# A nanobody against a Cyprinoidei galectin, swap by swap

The target is a galectin from Cyprinoidei: IHLFPLQPHYTMPYKSIIYGGVQPGKVIIIQGVISPQAKRICFKLRYITGIALEYSLRFDENVVVCNTYDDGTWGKEEQCGCMPFKRGQPLQVTIFCTHQNFEFFSSGEKVNTYSHRYSNLENIDVLDIHGDVQLSFVQP

The starting nanobody, numbered sequentially rather than by an antibody scheme: EVQLVESGGGLVQPGRSLTLSCAASGFTSSLDAMGWYRQAPGKQRELVAAINSGRTFYADSVKGRFTISRDNAKNSIYLQMNSLRPEDTALYYCAALDIEIAKSYWGQGTQVTVSS

Backbone model:
């Protein structure tokens, strides 16, 4: 019998520590499969009292929305670009941090950007993933 | 109904100490983070100290002088404020944050005044 163990590392919602926090040059890689009936998938970069970046894939609205939750308040939503992801298909998201922006890549192509609103990047120490995706690989 | 009740504010001389308390009630789920914010007249509200699952944060202006602590059995947090300075004068708010759903709860505030 050729039964390999399932890789049970990624129960949803998925939370991981970003050791040392975020800094320019930081790369975060997320891979999985989008549910055929997906409505929302949300990637959050959190600090102790807020969300520096929420990268929300809204399949039910066909938009990608970014925002920041700081001091108990959401900022203005920002559409980060076209929806590059499709229900039922593989997902590969790379989040790259520069001095000015988070940059988002799908399959090697930059698909979105989001200028930093929360500037204390080193305090961003939790990756938090919610929604209609089955994860297969996460590098925080 | 979620309620946060602060106490312990007052008028003190520079160099003295105060302890603020905040009791939380009415929650149906575990709180994620709790903290203290302050707002001086004419200034924006600022985060002073926070605690979340054993992790703590302090603003640079209070580091080494203020200590936050949490009593999970009482759903309460405390702020020990030592070596108080006139610039610590502010209305101090307790906050409870459910970061998972991005929802916050705020108390009414307690006044701390540091003056000769």
């Amino acid at each position: 019998i050729h039964l390999f163990p399932l890789q049970p590392h990624y129960t949803m919602p998925y939370k991981s520590i970003i050791y040392g926090g975020v800094q320019p040059g930081k790369v975060i890689i997320i891979q999985g499969v989008i549910s055929p009936q997906a409505k929302r998938i949300c990637f959050k970069l959190r600090y102790i009292t807020g969300i520096a970046l929420e990268y929300s894939l809204r399949f039910d609205e066909n938009v990608v929305v970014c925002n920041t939750y700081d001091d108990g308040t959401w900022g203005k939503e920002e559409q980060c670009g076209c929806m590059p992801f499709k229900r039922g298909q593989p997902l590969q998201v790379t989040i790259f941090c520069t001095h000015q922006n988070f940059e988002f890549f799908s399959s090697g192509e930059k698909v979105n950007t989001y200028s930093h609103r929360y500037s204390n990047l080193e305090n961003i120490d939790v990756l938090d993933i919610h929604g209609d995706v089955q994860l297969s690989f996460v590098q925080p | 109904e979620v309620q946060l009740v602060e106490s312990g504010g007052g008028l003190v001389q520079p160099g003295r100490s105060l302890t603020l308390s905040c009791a939380a009630s009415g929650f149906t789920s575990s709180l994620d983070a709790m903290g203290w914010y302050r707002q001086a007249p004419g200034k924006q509200r600022e985060l002073v100290a926070a605690i979340n699952s054993g992790r703590t944060f302090y603003a640079d202006s209070v580091k080494g002088r203020f200590t936050i602590s949490r009593d999970n059995a009482k759903n309460s947090i405390y702020l020990q404020m030592n070596s108080l300075r006139p610039e610590d004068t502010a209305l101090y708010y307790c906050a409870a944050l459910d970061i998972e759903i991005a929802k916050s709860y705020w108390g009414q505030g307690t006044q701390v005044t540091v003056s000769s």

Every structure and every effect on binding described here is a computed prediction, not a measurement.

## CDR2 beside target Ile48

The first variant carries Ala50Glu in the binder's CDR2, where alanine only grazes target Ile48 and Thr49. It ranks far lower than the starting design, which remains the template, the best design so far. No reliable pose emerges, so there are no new contacts to inspect. A plausible reason is that glutamate brings both bulk and charge to a tight spot beside a hydrophobic side chain.

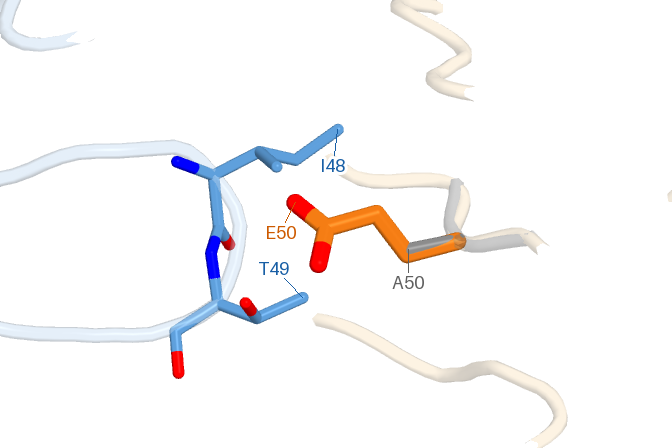
Ala50Glu is laid onto the earlier pose beside target Ile48 and Thr49, with the old side chain gray, the new one orange and target residues blue. Throughout, dashed lines are the polar contacts of just the one model drawn; the text follows the consensus of the predictions, so the two can differ.

Next door, Ile51Leu alters a binder residue that hardly reaches target Ile48. The variant ranks about level with the template and is not kept. Leucine is just as marginal a contact, which may explain the tie, although binder Lys103 gains a backbone hydrogen bond to target Tyr69.

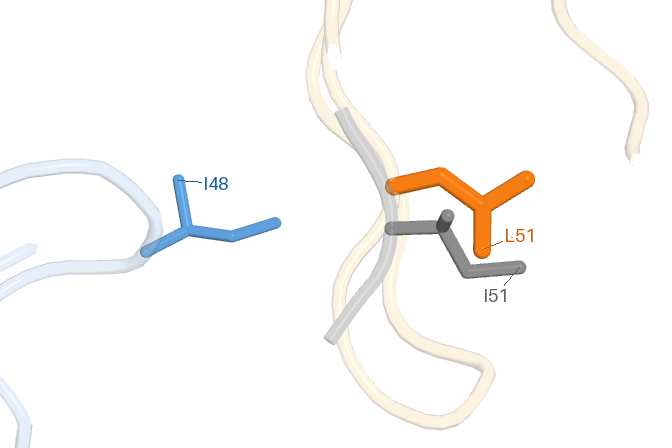
Ile51Leu is shown with target Ile48.

## CDR3 and CDR1 around target Thr49

In the binder's CDR3, Ile99Leu replaces a side chain resting on target Arg46 and Thr49. This variant ranks higher and becomes the template. Leucine keeps both contacts, adds packing against target Gly50 and Tyr69, and makes a backbone hydrogen bond to target Lys44. Binder Tyr37 also gains a hydrogen bond to target Asp71, and binder Ala102 a backbone one to target Tyr69. Moving the side chain's branch one carbon outward probably lets the loop settle more closely.

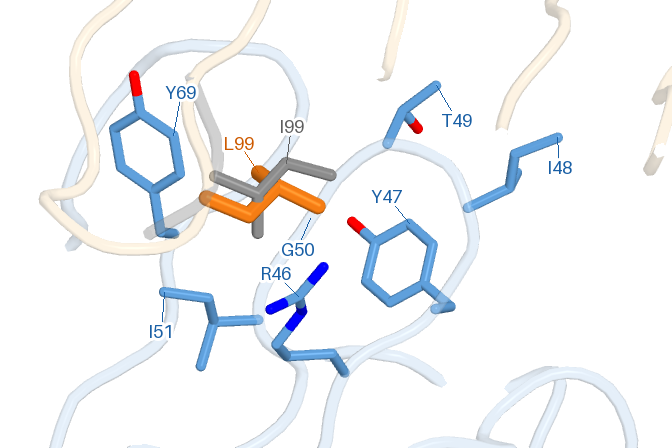
Ile99Leu appears among target residues Arg46 to Ile51 and Tyr69.

Leu97Phe, in the same loop, puts a ring where leucine leans on target Thr49. The result is superior by the score, so the template now carries Phe97 along with Leu99. The ring touches target Asp71 as well as Thr49, suggesting that its broader face covers more of this surface. Elsewhere, binder Ala33 meets target Ile48 and binder Ser104 hydrogen-bonds to target Tyr69, while binder Asn52 loses a hydrogen bond to the Ile48 backbone.

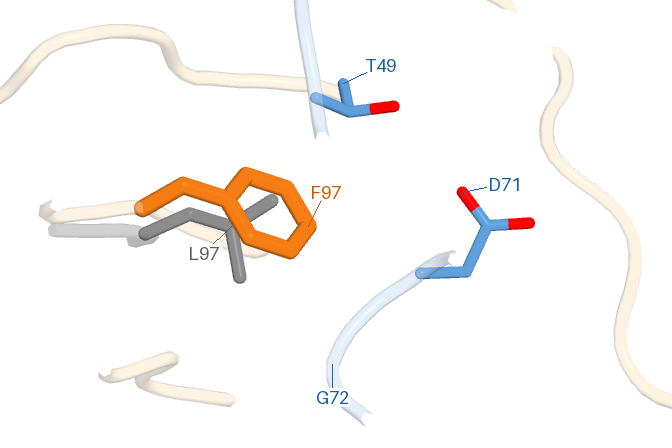
Leu97Phe is drawn with target Thr49, Asp71 and Gly72.

Ala33Met lengthens the binder's CDR1 residue that now lies against target Ile48. It ranks lower than the template. Methionine contacts target Thr49 instead, binder Leu47 and Phe97 lose their packing on that threonine, and binder Ala50 parts from Ile48. The longer chain seems to displace its neighbours, a cost that new contacts with target Gly72 and the Ile48 backbone apparently do not repay.

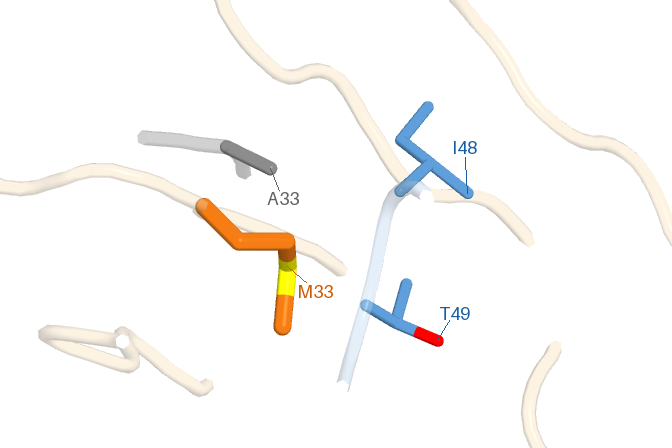
Ala33Met is shown beside target Ile48 and Thr49.

Back in CDR3, Phe97Gln trades the ring touching target Thr49 and Asp71 for a flexible amide. By the score, this variant is far inferior. Glutamine retains only Thr49, and binder Ala33, Leu47 and Ala50 lose their packing on target Ile48 or Thr49, though binder Asn52 regains its hydrogen bond. The ring may therefore help seat the surrounding patch.

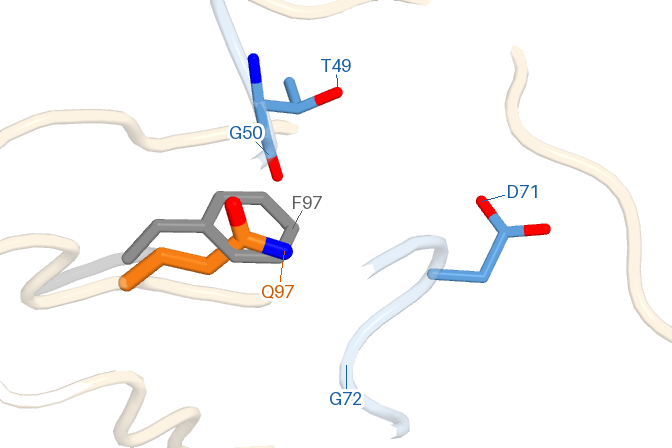
Phe97Gln appears with target Thr49, Gly50, Asp71 and Gly72.

Phe97Trp replaces the same ring, against target Thr49 and Asp71, with a larger indole. It ranks far below the template. Tryptophan keeps Thr49 but not Asp71, so aromatic character alone appears insufficient, and the ring's dimensions probably matter.

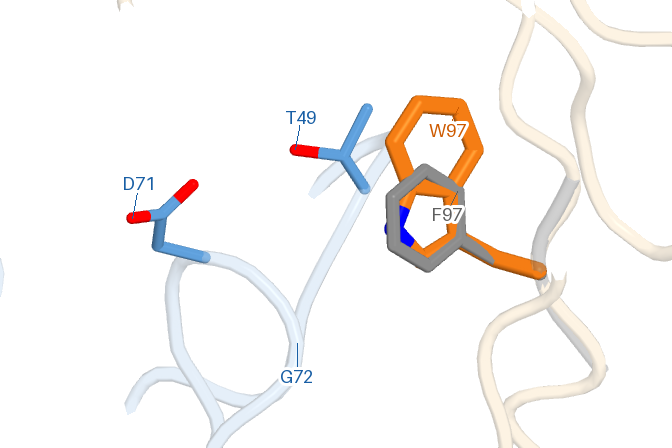
Phe97Trp is drawn with target Thr49, Asp71 and Gly72.

## CDR2 and CDR3 along the target's Ile48 loop

Asn52Ile makes a polar CDR2 residue hydrophobic where it sits against target Ile48. The variant ranks far lower. The nanobody adopts a different pose, with Ile52 against target Phe96. Branching close to the backbone may fit poorly at the original site, but contacts in another pose cannot establish the cause.

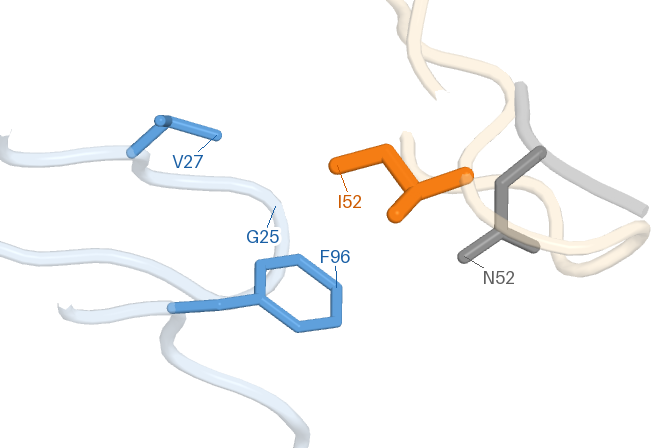
Asn52Ile is shown near target Gly25, Val27 and Phe96, with the old binder laid onto the new pose.

Phe97Tyr adds a hydroxyl to the CDR3 ring that meets target Thr49 and Asp71. The outcome is far inferior by the score, and Phe97 stays. Like glutamine, tryptophan and the original leucine, tyrosine touches Thr49 without packing on Asp71. The site seems to suit an unsubstituted phenyl ring, although this contact difference hardly explains so large a drop.

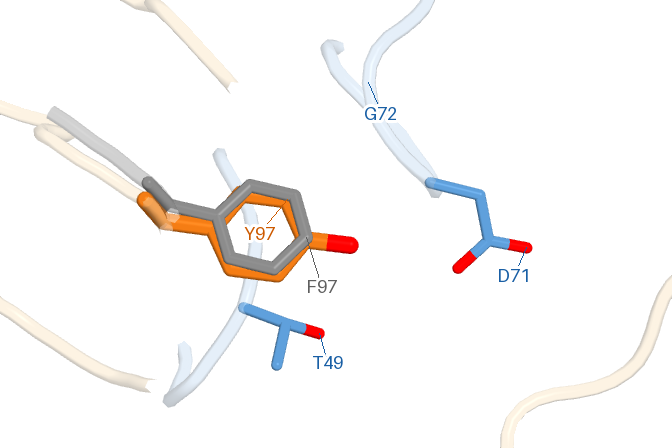
Phe97Tyr appears beside target Thr49, Asp71 and Gly72.

Ile51Met places a flexible chain at the CDR2 position that just brushes target Ile48. The ranking is essentially unchanged, and the template stands. Methionine also makes little contact, consistent with a position that tolerates similar hydrophobic residues because it contributes little to the interface.

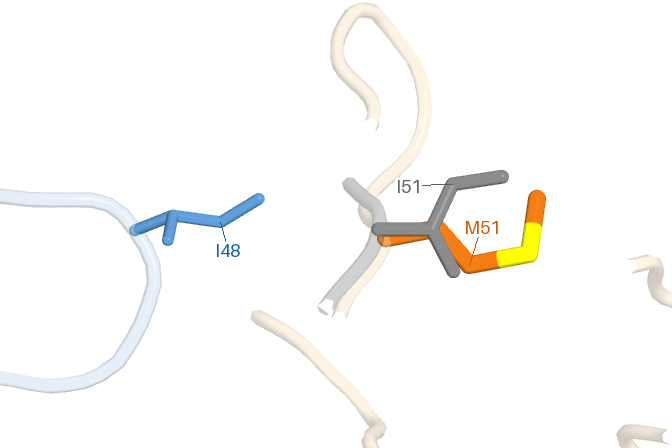
Ile51Met is drawn with target Ile48.

Leu99Gln changes the CDR3 residue that nestles against target Arg46, Thr49, Gly50 and Tyr69 and makes a backbone hydrogen bond to target Lys44. This variant ranks far lower. Its placement on the target is uncertain, so any explanation is tentative. An amide enclosed here might give up water without finding replacement hydrogen bonds.

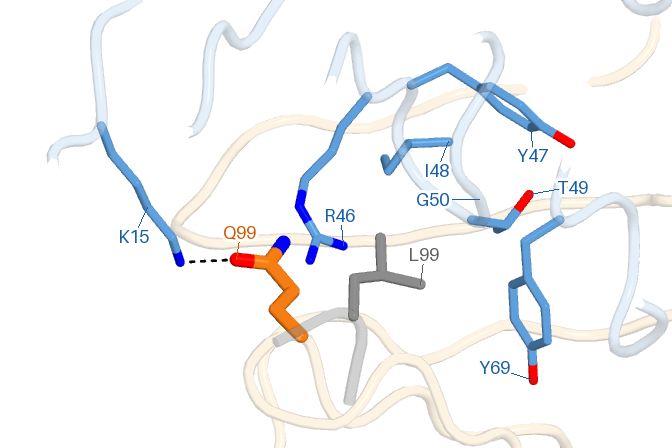
Leu99Gln is shown with target Lys15, Arg46 to Gly50, and Tyr69.

## CDR2 from its tip to its base

Gly54Arg adds a long, positively charged side chain at a CDR2 position with no consistent target contact. The variant is superior by the score and becomes the template. Arginine lies against target Ile17 and forms a salt bridge with target Asp125, already a partner of binder Arg55. The gain likely comes from extending the interface, since arginine offers both a hydrocarbon stem for packing and a charge that complements aspartate.

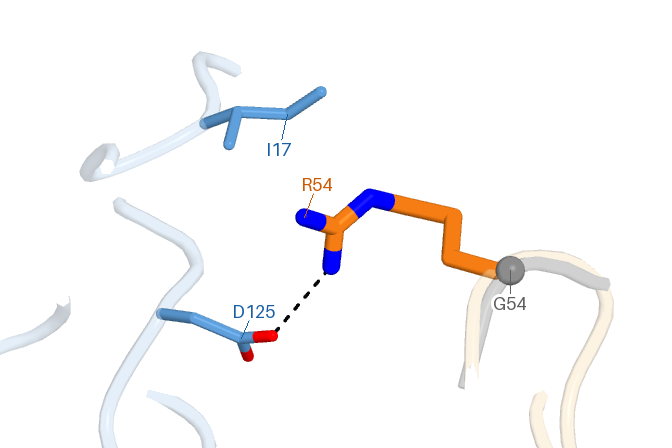
Gly54Arg appears with target Ile17 and Asp125.

Ala50Phe enlarges a CDR2 residue that, in this template, rests on target Ile48. It ranks lower. Phenylalanine reaches both target Ile48 and Thr49, but binder Arg55 loses its own packing on Ile48. Together with the glutamate result, this suggests that position 50 works best when small, leaving room for its neighbours.

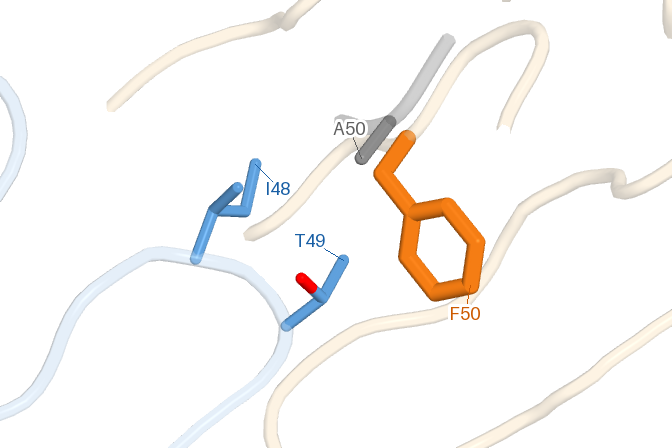
Ala50Phe is drawn beside target Ile48 and Thr49.

## CDR3 along target Tyr69

Ser104Ala removes a hydroxyl from a binder residue that hydrogen-bonds to target Tyr69 through both backbone and side chain. The variant and the template rank about equally, so serine stays. Alanine preserves the backbone bond. The hydroxyl's bond probably adds little, perhaps because water can serve as an equally good partner.

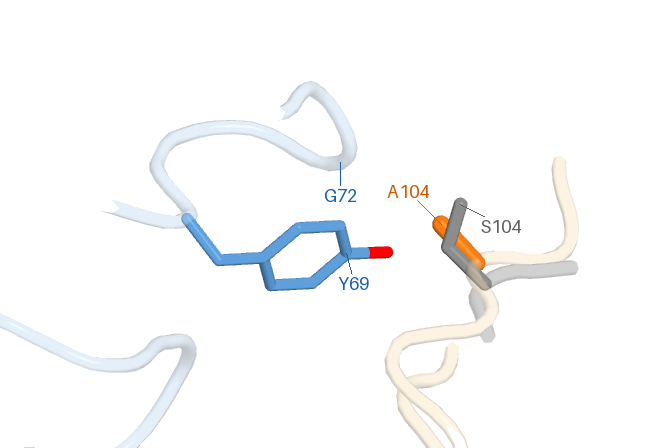
Ser104Ala is shown with target Tyr69 and Gly72.

Ala102Trp replaces a small binder residue that touches target Tyr69 and Trp74 and forms a backbone hydrogen bond to Tyr69. By the score, it is far inferior to the template. Tryptophan keeps those interactions and adds target Arg46, Gly50 and Ile51, so the contacts alone do not explain the result. Crowding is one possibility, since touching more residues need not mean fitting them well.

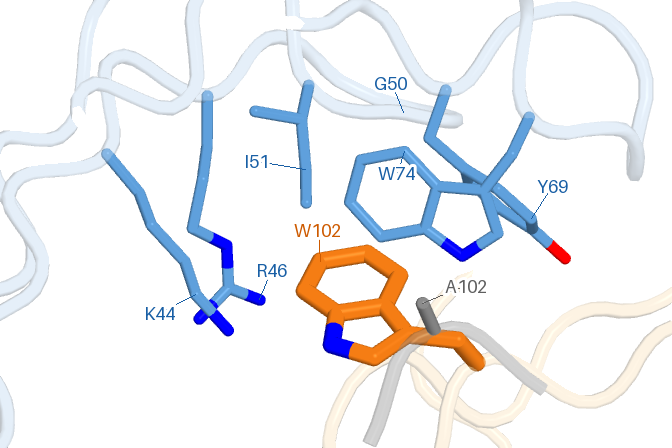
Ala102Trp appears among target Lys44, Arg46, Gly50, Ile51, Tyr69 and Trp74.

Leu99Trp puts an indole where the binder's leucine contacts target Arg46, Thr49, Gly50 and Tyr69. The variant ranks lower. Tryptophan retains these partners and adds target Ile51, but neighbouring binder Glu100 loses its salt bridges to target Lys15 and Arg46. It also leaves the like charge of target Asp128. The bulky ring probably shifts the glutamate, and the lost attraction seems to outweigh the relieved repulsion.

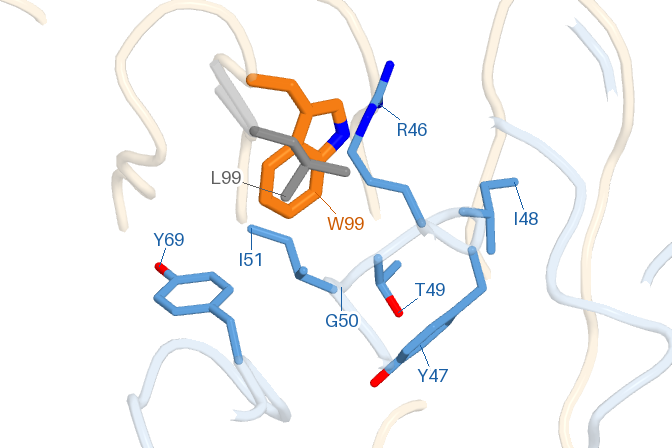
Leu99Trp is drawn with target residues Arg46 to Ile51 and Tyr69.

## The whole interface

The best design combines Leu97Phe, Ile99Leu and Gly54Arg. It ranks far higher than the start, and its interface is predicted with confidence.

Its sequence is: EVQLVESGGGLVQPGRSLTLSCAASGFTSSLDAMGWYRQAPGKQRELVAAINSRRTFYADSVKGRFTISRDNAKNSIYLQMNSLRPEDTALYYCAAFDLEIAKSYWGQGTQVTVSS

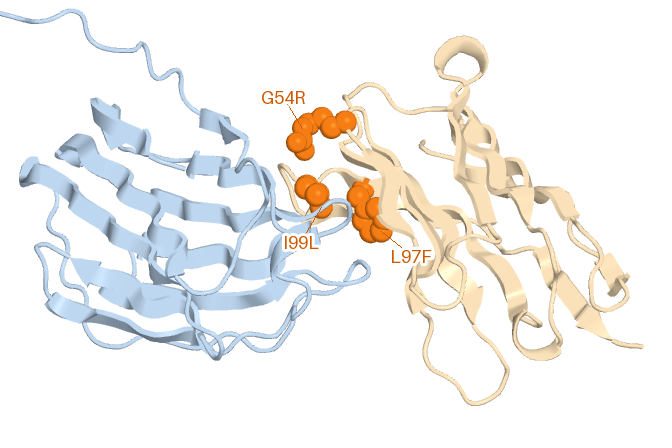
The final complex has the target in pale blue and the binder in pale orange, with side chains that differ from the start as orange spheres.

The predictions favor a binder that fits closely around target Ile48 and Thr49 and runs its CDR3 along target Tyr69. In that binder loop, they prefer phenylalanine at 97, leucine at 99 and a small residue at 102. Around target Ile48, they favor keeping binder Ala33, Ala50 and Asn52, with binder Phe57 and Leu47 adding packing on Ile48 and Thr49 respectively.

Polar contacts surround this patch. Binder Arg54 and Arg55 pair with target Asp125, binder Asp32 with target Arg46, and binder Glu100 with target Lys15 and Arg46. Framework residues Tyr37 and Arg45 of the binder hydrogen-bond to target Asp71. Of these, only Arg54 is tested directly by a swap.

Binder positions 51 and 104 tolerate the conservative swaps tried. To preserve predicted binding, avoid extra bulk at 33, 50, 99 and 102, glutamate at 50, isoleucine at 52, glutamine at 97 or 99, and rings larger than phenylalanine's at 97.